Designing a minibinder against fibrillarin

The target was the eukaryotic rRNA 2'-O-methyltransferase fibrillarin.

Target sequence: MPPGSKVLYLGAASGTTVSHVSDIVGPEGLVYAVEFSHRPGRELINVAKKRTNIIPIIEDARHPHKYRMLIGMVDTIFADVAQPDQGRIVALNAQHFLKNGGHFVISIKASCIDSTAQPEAVFAAEVKKMQADKLKPQEQITLEPYERDHAVVVGVYRPLPKST

Starting binder sequence: HRKERIRKKAKELSAEIIANITLIMASIDKTGKFSKDDRKKYRRIERLLTEFYNIAKDSDPEPKEMLLAPLILFAVLQYRIRRAQ

Modelled complex:
Amino acid sequence: MPPGSKVLYLGAASGTTVSHVSDIVGPEGLVYAVEFSHRPGRELINVAKKRTNIIPIIEDARHPHKYRMLIGMVDTIFADVAQPDQGRIVALNAQHFLKNGGHFVISIKASCIDSTAQPEAVFAAEVKKMQADKLKPQEQITLEPYERDHAVVVGVYRPLPKST
Amino acid sequence: HRKERIRKKAKELSAEIIANITLIMASIDKTGKFSKDDRKKYRRIERLLTEFYNIAKDSDPEPKEMLLAPLILFAVLQYRIRRAQ
Repeated sequence: MPPGSKVLYLGAASGTTVSHVSDIVGPEGLVYAVEFSHRPGRELINVAKKRTNIIPIIEDARHPHKYRMLIGMVDTIFADVAQPDQGRIVALNAQHFLKNGGHFVISIKASCIDSTAQPEAVFAAEVKKMQADKLKPQEQITLEPYERDHAVVVGVYRPLPKST
Repeated sequence: HRKERIRKKAKELSAEIIANITLIMASIDKTGKFSKDDRKKYRRIERLLTEFYNIAKDSDPEPKEMLLAPLILFAVLQYRIRRAQ
């Protein structure tokens, strides 16, 4: 997320992390912040009033066609959706909005996916699902020692095979 | 009130952590490298995260939740640094 980059943020909630991303990309960057829930969405809109580089989108991230007219191509997809199908949601949004060679950042809390499995197994299974959806994971970074059973997966989106 | 003091400190730590992340990100974007000055800022972030963790672990759940965003963004910074070669 260099300065001036465009970010699609899935699962923006009340906008705390979105506001930090807005600060990092700066006034020449842009953050499209997607949140479905009304209460967090109201707070997100208030955050966006103070930060002109945040565009709040109160829609379901599972249905990107509903907001595809609002968003141009982005450099990065950031996802913090506490759902088992997060990888699929990211891949679907990437098809609509992520530049070829663009980056994705996926926050995974193991207990939100499968509280009965070992966290490392949950992370490995989620990475495998991403690869099946044409996401190319490059790094898995745990949040230890500060947060247990939580990893951030960062990678690139390359939907087309290499050509000659 | 003690809870308000902790919340205020958490906001200050978050702001300083994000400011340092932002400066390193901008430096790498401009130069393509992780410089000596960037490394000093990186170590500063580590100290700030440790301080934040220490105040959050002894308080109500809200400061713990506030720590999550700086941690995720620090992980993104670590990725960015590894790619700056």

All structures and binding effects described here were inferred by computation rather than observed.

The first step introduced p.Leu71Phe, p.Ala75Leu and p.Tyr79Phe into the binder, and predicted binding was greatly reduced. In the starting design, helix 3 had placed Leu71 against target Leu143 and Tyr146, and Ala75 against target Ile141 and Val152. Tyr79 had hydrogen-bonded to target His103 and Gln138. The variant could not be placed reliably, perhaps because it added bulk at two packed positions while removing a hydroxyl group.

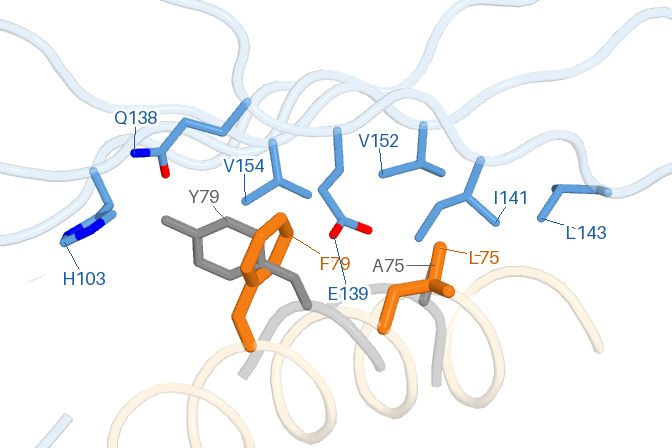
Binder p.Tyr79Phe and p.Ala75Leu near target His103, Gln138, Ile141 and Val152, with old side chains gray, new ones orange and target residues blue. Only one of the repeated predictions is pictured each time, with dashes for its possible hydrogen bonds; the text counts only contacts that most of the models share.

With p.Leu68Tyr, p.Arg80Val and p.Arg83Gln, the design was inferior by the score. Binder Leu68 had rested on target His150, whereas the larger tyrosine lay against target Glu147. Positions 80 and 83 contributed little contact in either form. Binder Leu73 and Gln78 lost their packing on target Phe78 and Ile141, respectively, suggesting a shift in helix 3.

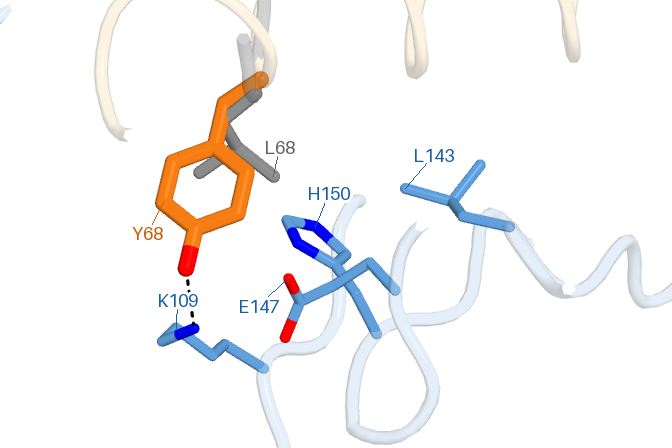
Binder p.Leu68Tyr beside target Glu147 and His150.

Combining p.Glu46Gln, p.Leu71Phe and p.Arg82Phe sharply reduced predicted binding. No dependable bound arrangement emerged. Binder Glu46 had only grazed target Tyr146, but Arg82 had formed a salt bridge with target Glu139, which phenylalanine cannot do. That loss or the ring at binder position 71 could have been responsible.

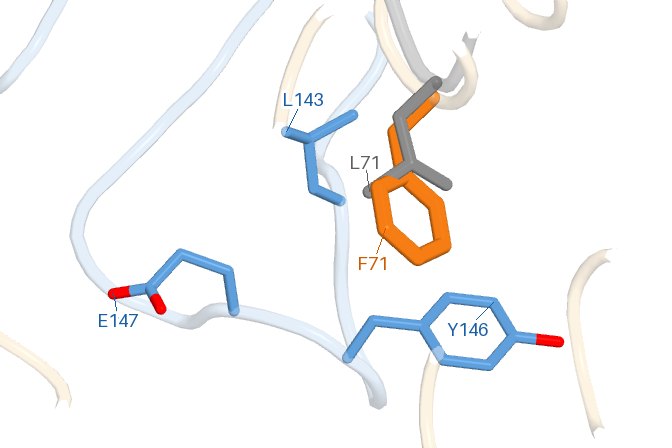
Binder p.Leu71Phe near target Leu143, Tyr146 and Glu147.

The replacements p.Ala26Tyr, p.Asp29Trp and p.Leu71Tyr gave a design far inferior by the score. The two new rings on helix 1 packed at the target's N-terminal prolines, and binder Tyr71 added target Glu147 to the leucine's partners. However, binder Thr50 lost its hydrogen bond to target Tyr146, and Gln78 left target Ile141. The larger side chains may have gained contacts at the expense of the surrounding fit.

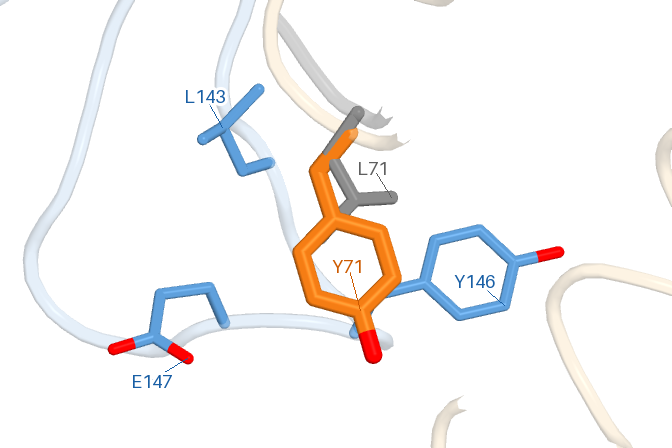
Binder p.Leu71Tyr with target Leu143, Tyr146 and Glu147.

Next came p.Ile72Lys, p.Ala75Leu and p.Arg82Asp, and predicted binding was heavily reduced. The complex could not be modelled with confidence. Binder Ile72 had packed on target Phe78 and Val152, nonpolar surroundings that would poorly accommodate a charge. Aspartate at binder position 82 could repel target Glu139, and position 75 was again enlarged, so each replacement offered a plausible cause.

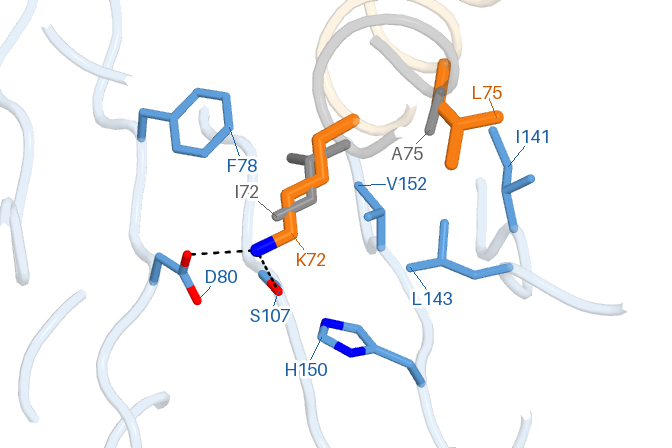
Binder p.Ile72Lys and p.Ala75Leu among target Phe78, Ile141 and Val152.

After p.Ile21His, p.Leu49Gln and p.Arg82Ile, predicted binding was reduced. Binder His21 packed on target Ile24, which the isoleucine had only brushed, and Gln49 kept the leucine's contact with target Tyr146. Binder Ile82 lay against target Glu139 but could not pair with its charge. The missing salt bridge was a likely cost, although this step did not isolate it.

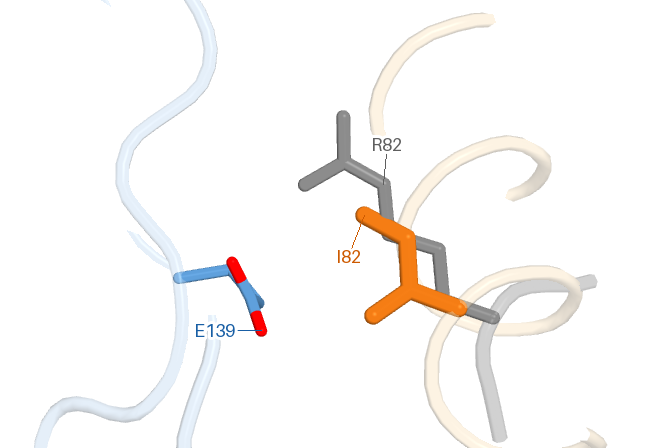
Binder p.Arg82Ile next to target Glu139.

The set p.Lys11Glu, p.Asp60Gly and p.Ala69Ser improved predicted binding and replaced the starting design as the running best. Binder positions 11 and 60 had no lasting contact with the target. On helix 3, Ser69 kept the alanine's packing on target Thr17 and added hydrogen bonds to target Thr17 and His20. A small hydroxyl group plausibly suited this polar patch, though the other replacements may have helped indirectly. Binder Arg82 also gained packing on target Ile141.

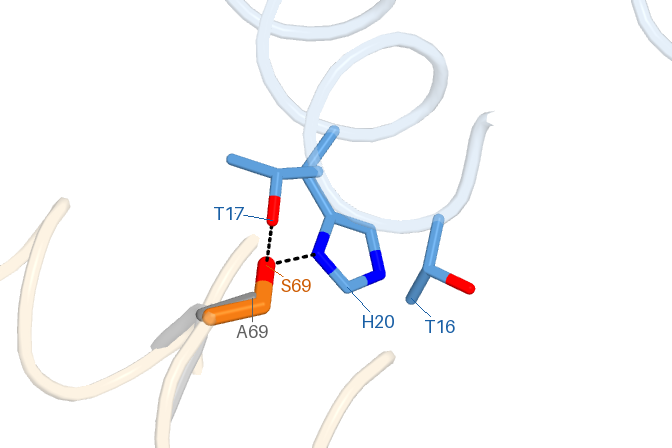
Binder p.Ala69Ser near target Thr16, Thr17 and His20.

A variant carrying p.Lys30Arg, p.Thr50Pro, p.Glu62Ala and p.Ile72Leu was inferior to the running best by the score. Binder positions 30 and 62 stayed clear of the target. Pro50 gave up the threonine's hydrogen bond to target Tyr146 and, lacking a backbone NH, may have strained helix 2. Binder Leu72 touched target Phe78 and Val152 more lightly than isoleucine had. New hydrogen bonds to the target backbone evidently did not compensate.

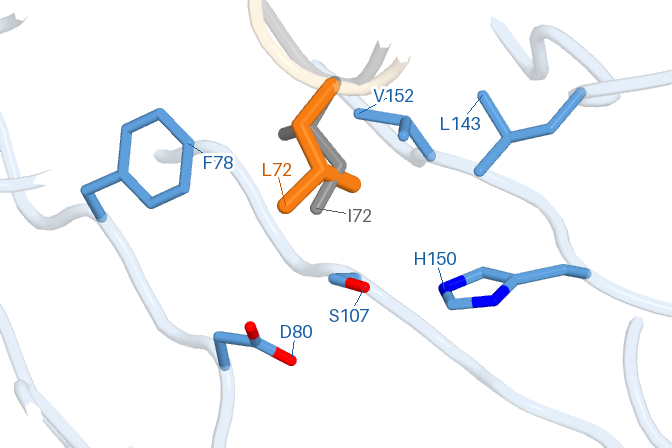
Binder p.Ile72Leu among target Phe78, Leu143, His150 and Val152.

Introducing p.Ser14Met, p.Glu46Lys and p.Ala75Asp greatly reduced predicted binding. The binder's position on the target became uncertain. Its Ser14 and Glu46 had made only glancing contacts, with target His20 and Tyr146 respectively. Suspicion therefore fell on Asp75, which would put a carboxylate against the nonpolar target residues Ile141 and Val152.

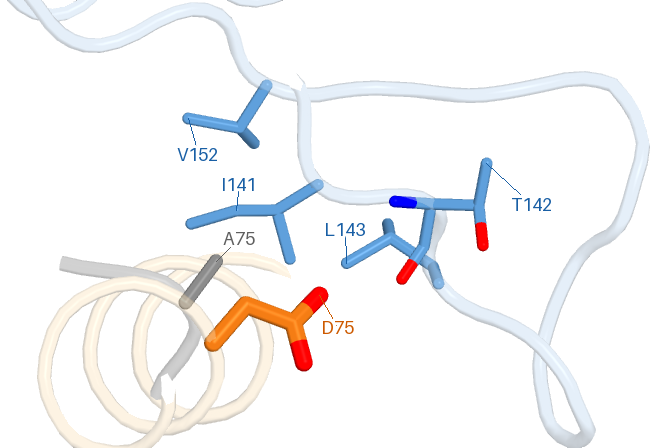
Binder p.Ala75Asp facing target Ile141 and Val152.

With p.Asp58Asn, p.Pro70Thr and p.Ile72Leu, the design was superior by the score, and all three were carried forward. Binder loop position 58 made no stable contact, Thr70 just reached target His20, and Leu72 packed on target Phe78. The contacts did not explain the gain, since hydrogen bonds to target Tyr146 and His20 disappeared. Removing a proline may have steadied helix 3. Leu72 had now appeared in both a better and a worse design, so its own effect remained unclear.

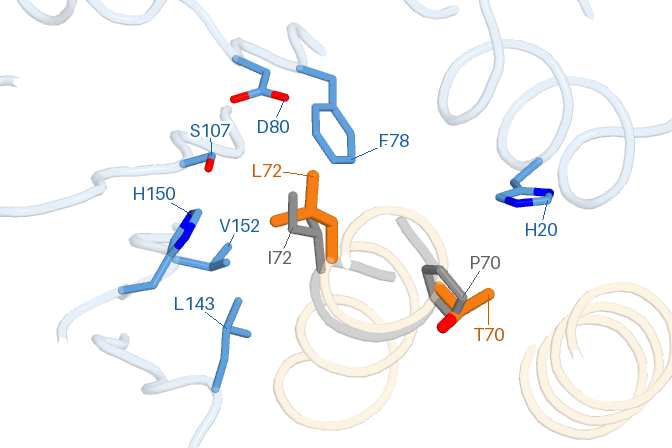
Binder p.Ile72Leu and p.Pro70Thr near target Phe78 and His20.

Predicted binding was improved by p.Met25Ile, p.Asp29Ser, p.Lys36Ala and p.Thr50Ala, and this design became the running best. On helix 1, Ile25 packed against target Ile24, which methionine had scarcely reached, while Ser29 eased away from target Pro2 and Pro3. Binder Ala36 made no contact, and Ala50 skimmed target Tyr146 as the threonine by then did. Binder Ser14 gained a hydrogen bond to target His20, although Leu72 loosened from target Phe78. A closer fit of helix 1 may have explained the gain.

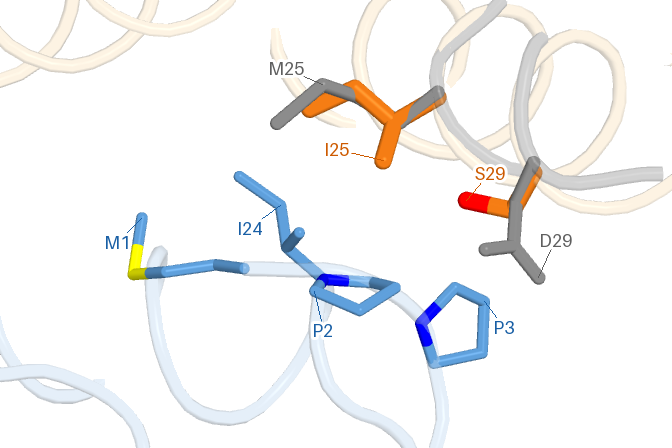
Binder p.Met25Ile and p.Asp29Ser beside target Ile24, Pro2 and Pro3.

The step comprising p.Lys30Arg, p.Leu49Ile and p.Met66Tyr reduced predicted binding. Binder Arg30 remained uninvolved, Ile49 preserved the packing on target Tyr146, and Tyr66 made a new contact with target Thr16. However, the binder lost both the hydrogen bond from Ser14 to target His20 and the packing of Ile25 on target Ile24, hinting that these mattered more than the added contacts.

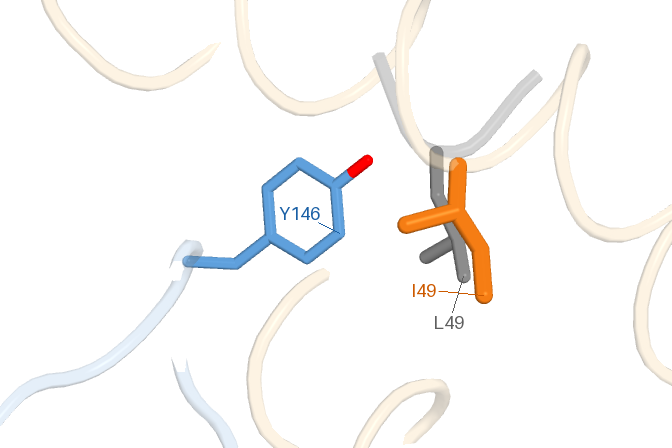
Binder p.Leu49Ile against target Tyr146.

Together, p.Glu46Leu, p.Leu72Tyr, p.Gln78Arg and p.Tyr79Glu left the design far inferior by the score. Binder position 46 stayed marginal, Tyr72 packed on target Ser107, Leu143 and His150, and Arg78 traded packing on target Ile141 for a backbone hydrogen bond to target Thr142. Binder Glu79 lost the tyrosine's hydrogen bonds and brought a negative charge close to target Glu139, probably a substantial penalty. Binder Val76 also came away from target Val105.

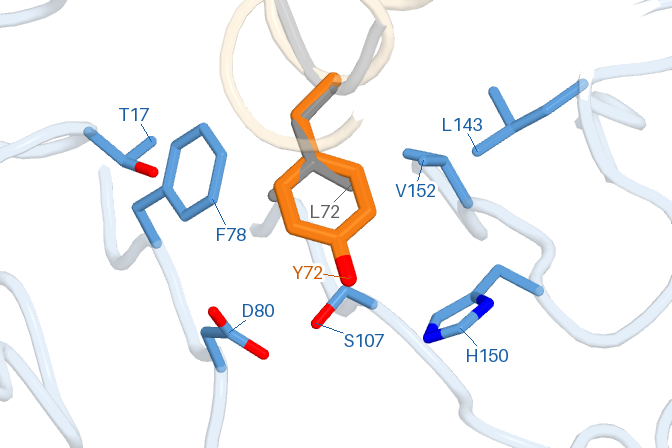
Binder p.Leu72Tyr among target Phe78, Ser107, Leu143 and His150.

For p.Ser29Gly, p.Ser69Glu and p.Tyr79His, predicted binding was strongly reduced. Binder Gly29 lost a faint contact with the target's N-terminal prolines, and Glu69 lay on target Thr16 instead of hydrogen-bonding to target Thr17. Binder His79 bonded to target Glu139 and still touched Val154, but lost the tyrosine's bonds to His103 and Gln138. Two polar anchors had thus changed at once, and either could have accounted for the decline.

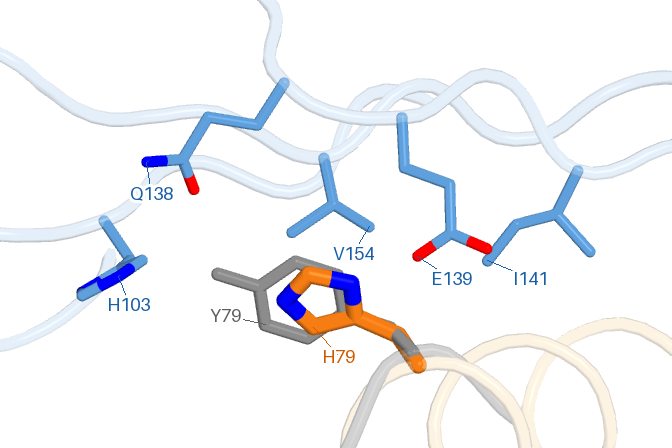
Binder p.Tyr79His near target His103, Gln138, Glu139 and Val154.

The combination of p.Ile18Ala, p.Ser29Asp and p.Leu71Phe was much inferior by the score. It yielded no trustworthy placement. Alanine shortened a binder side chain that had packed on target His20, while Asp29 merely restored the starting residue. Every design with an aromatic ring at binder position 71 had fared very poorly, suggesting limited room beside target Leu143 and Tyr146, though that change was never made alone.

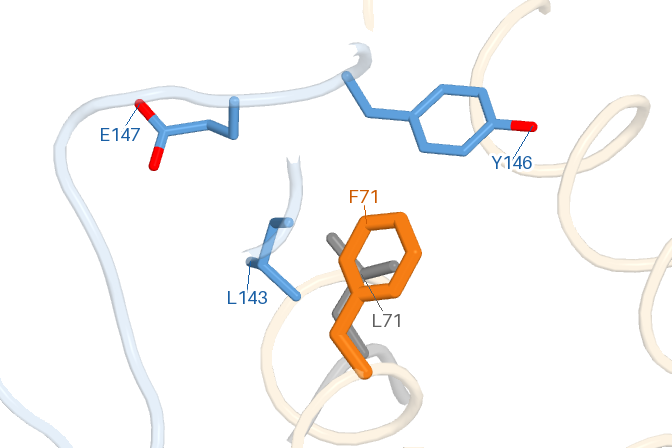
Binder p.Leu71Phe beside target Leu143 and Tyr146.

With p.Ile25Leu, p.Tyr53Met, p.Leu73Tyr and p.Arg83Leu, predicted binding was greatly reduced. No reliable complex was obtained. Binder Arg83 had been peripheral, but Ile25 had packed on target Ile24, Tyr53 on target Tyr146, and Leu73 on target His20 and Ile24. Tyrosine may have crowded that last site, while methionine removed a ring from beside target Tyr146.

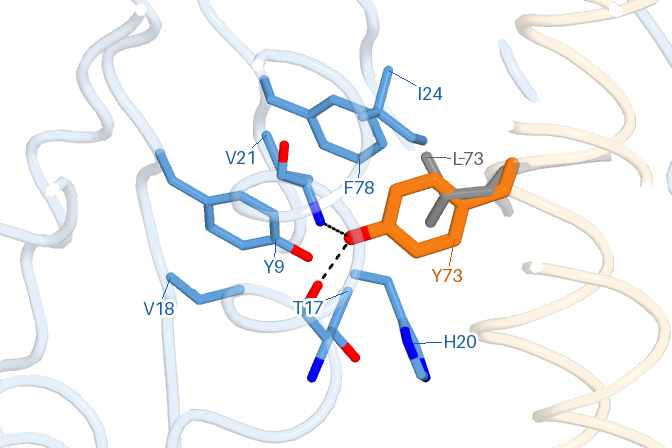
Binder p.Leu73Tyr near target His20, Ile24 and Phe78.

The best design overall came from the eleventh step. It was far superior to the start by the score, with a confidently predicted interface, and carried p.Lys11Glu, p.Met25Ile, p.Asp29Ser, p.Lys36Ala, p.Thr50Ala, p.Asp58Asn, p.Asp60Gly, p.Ala69Ser, p.Pro70Thr and p.Ile72Leu.

Final binder sequence: HRKERIRKKAEELSAEIIANITLIIASISKTGKFSADDRKKYRRIERLLAEFYNIAKNSGPEPKEMLLSTLLLFAVLQYRIRRAQ

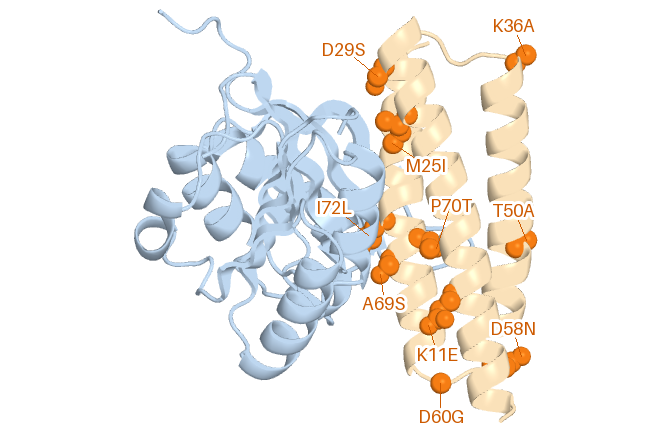
The whole final complex, with the target pale blue, the binder pale orange and side chains differing from the start as orange spheres.

For this target, the predictions favored a binder whose helix 3 laid modest nonpolar side chains along the target: Leu68 on His150, Leu71 on Leu143 and Tyr146, Leu73 on His20 and Ile24, Ala75 on Ile141 and Val152, and Val76 on Val105. Polar anchors flanked this stretch, with binder Ser69 bonding to target Thr17, Tyr79 to target His103 and Gln138, and Arg82 pairing with target Glu139. Helix 1 supplied Ser14 and Ile18 at target His20, and Ile21, Thr22 and Ile25 at target Ile24. Helix 2 set Leu49 and Tyr53 against target Tyr146.

Because replacements always came in groups, the cautions remained inferences. The predictions favored avoiding aromatic rings at binder positions 68, 71, 72 and 73, charge at 72, anything larger than alanine at 75, and acidic residues facing target Glu139. They also favored keeping Tyr79 and Arg82, and preserving a close existing fit over adding bulk to reach new contacts.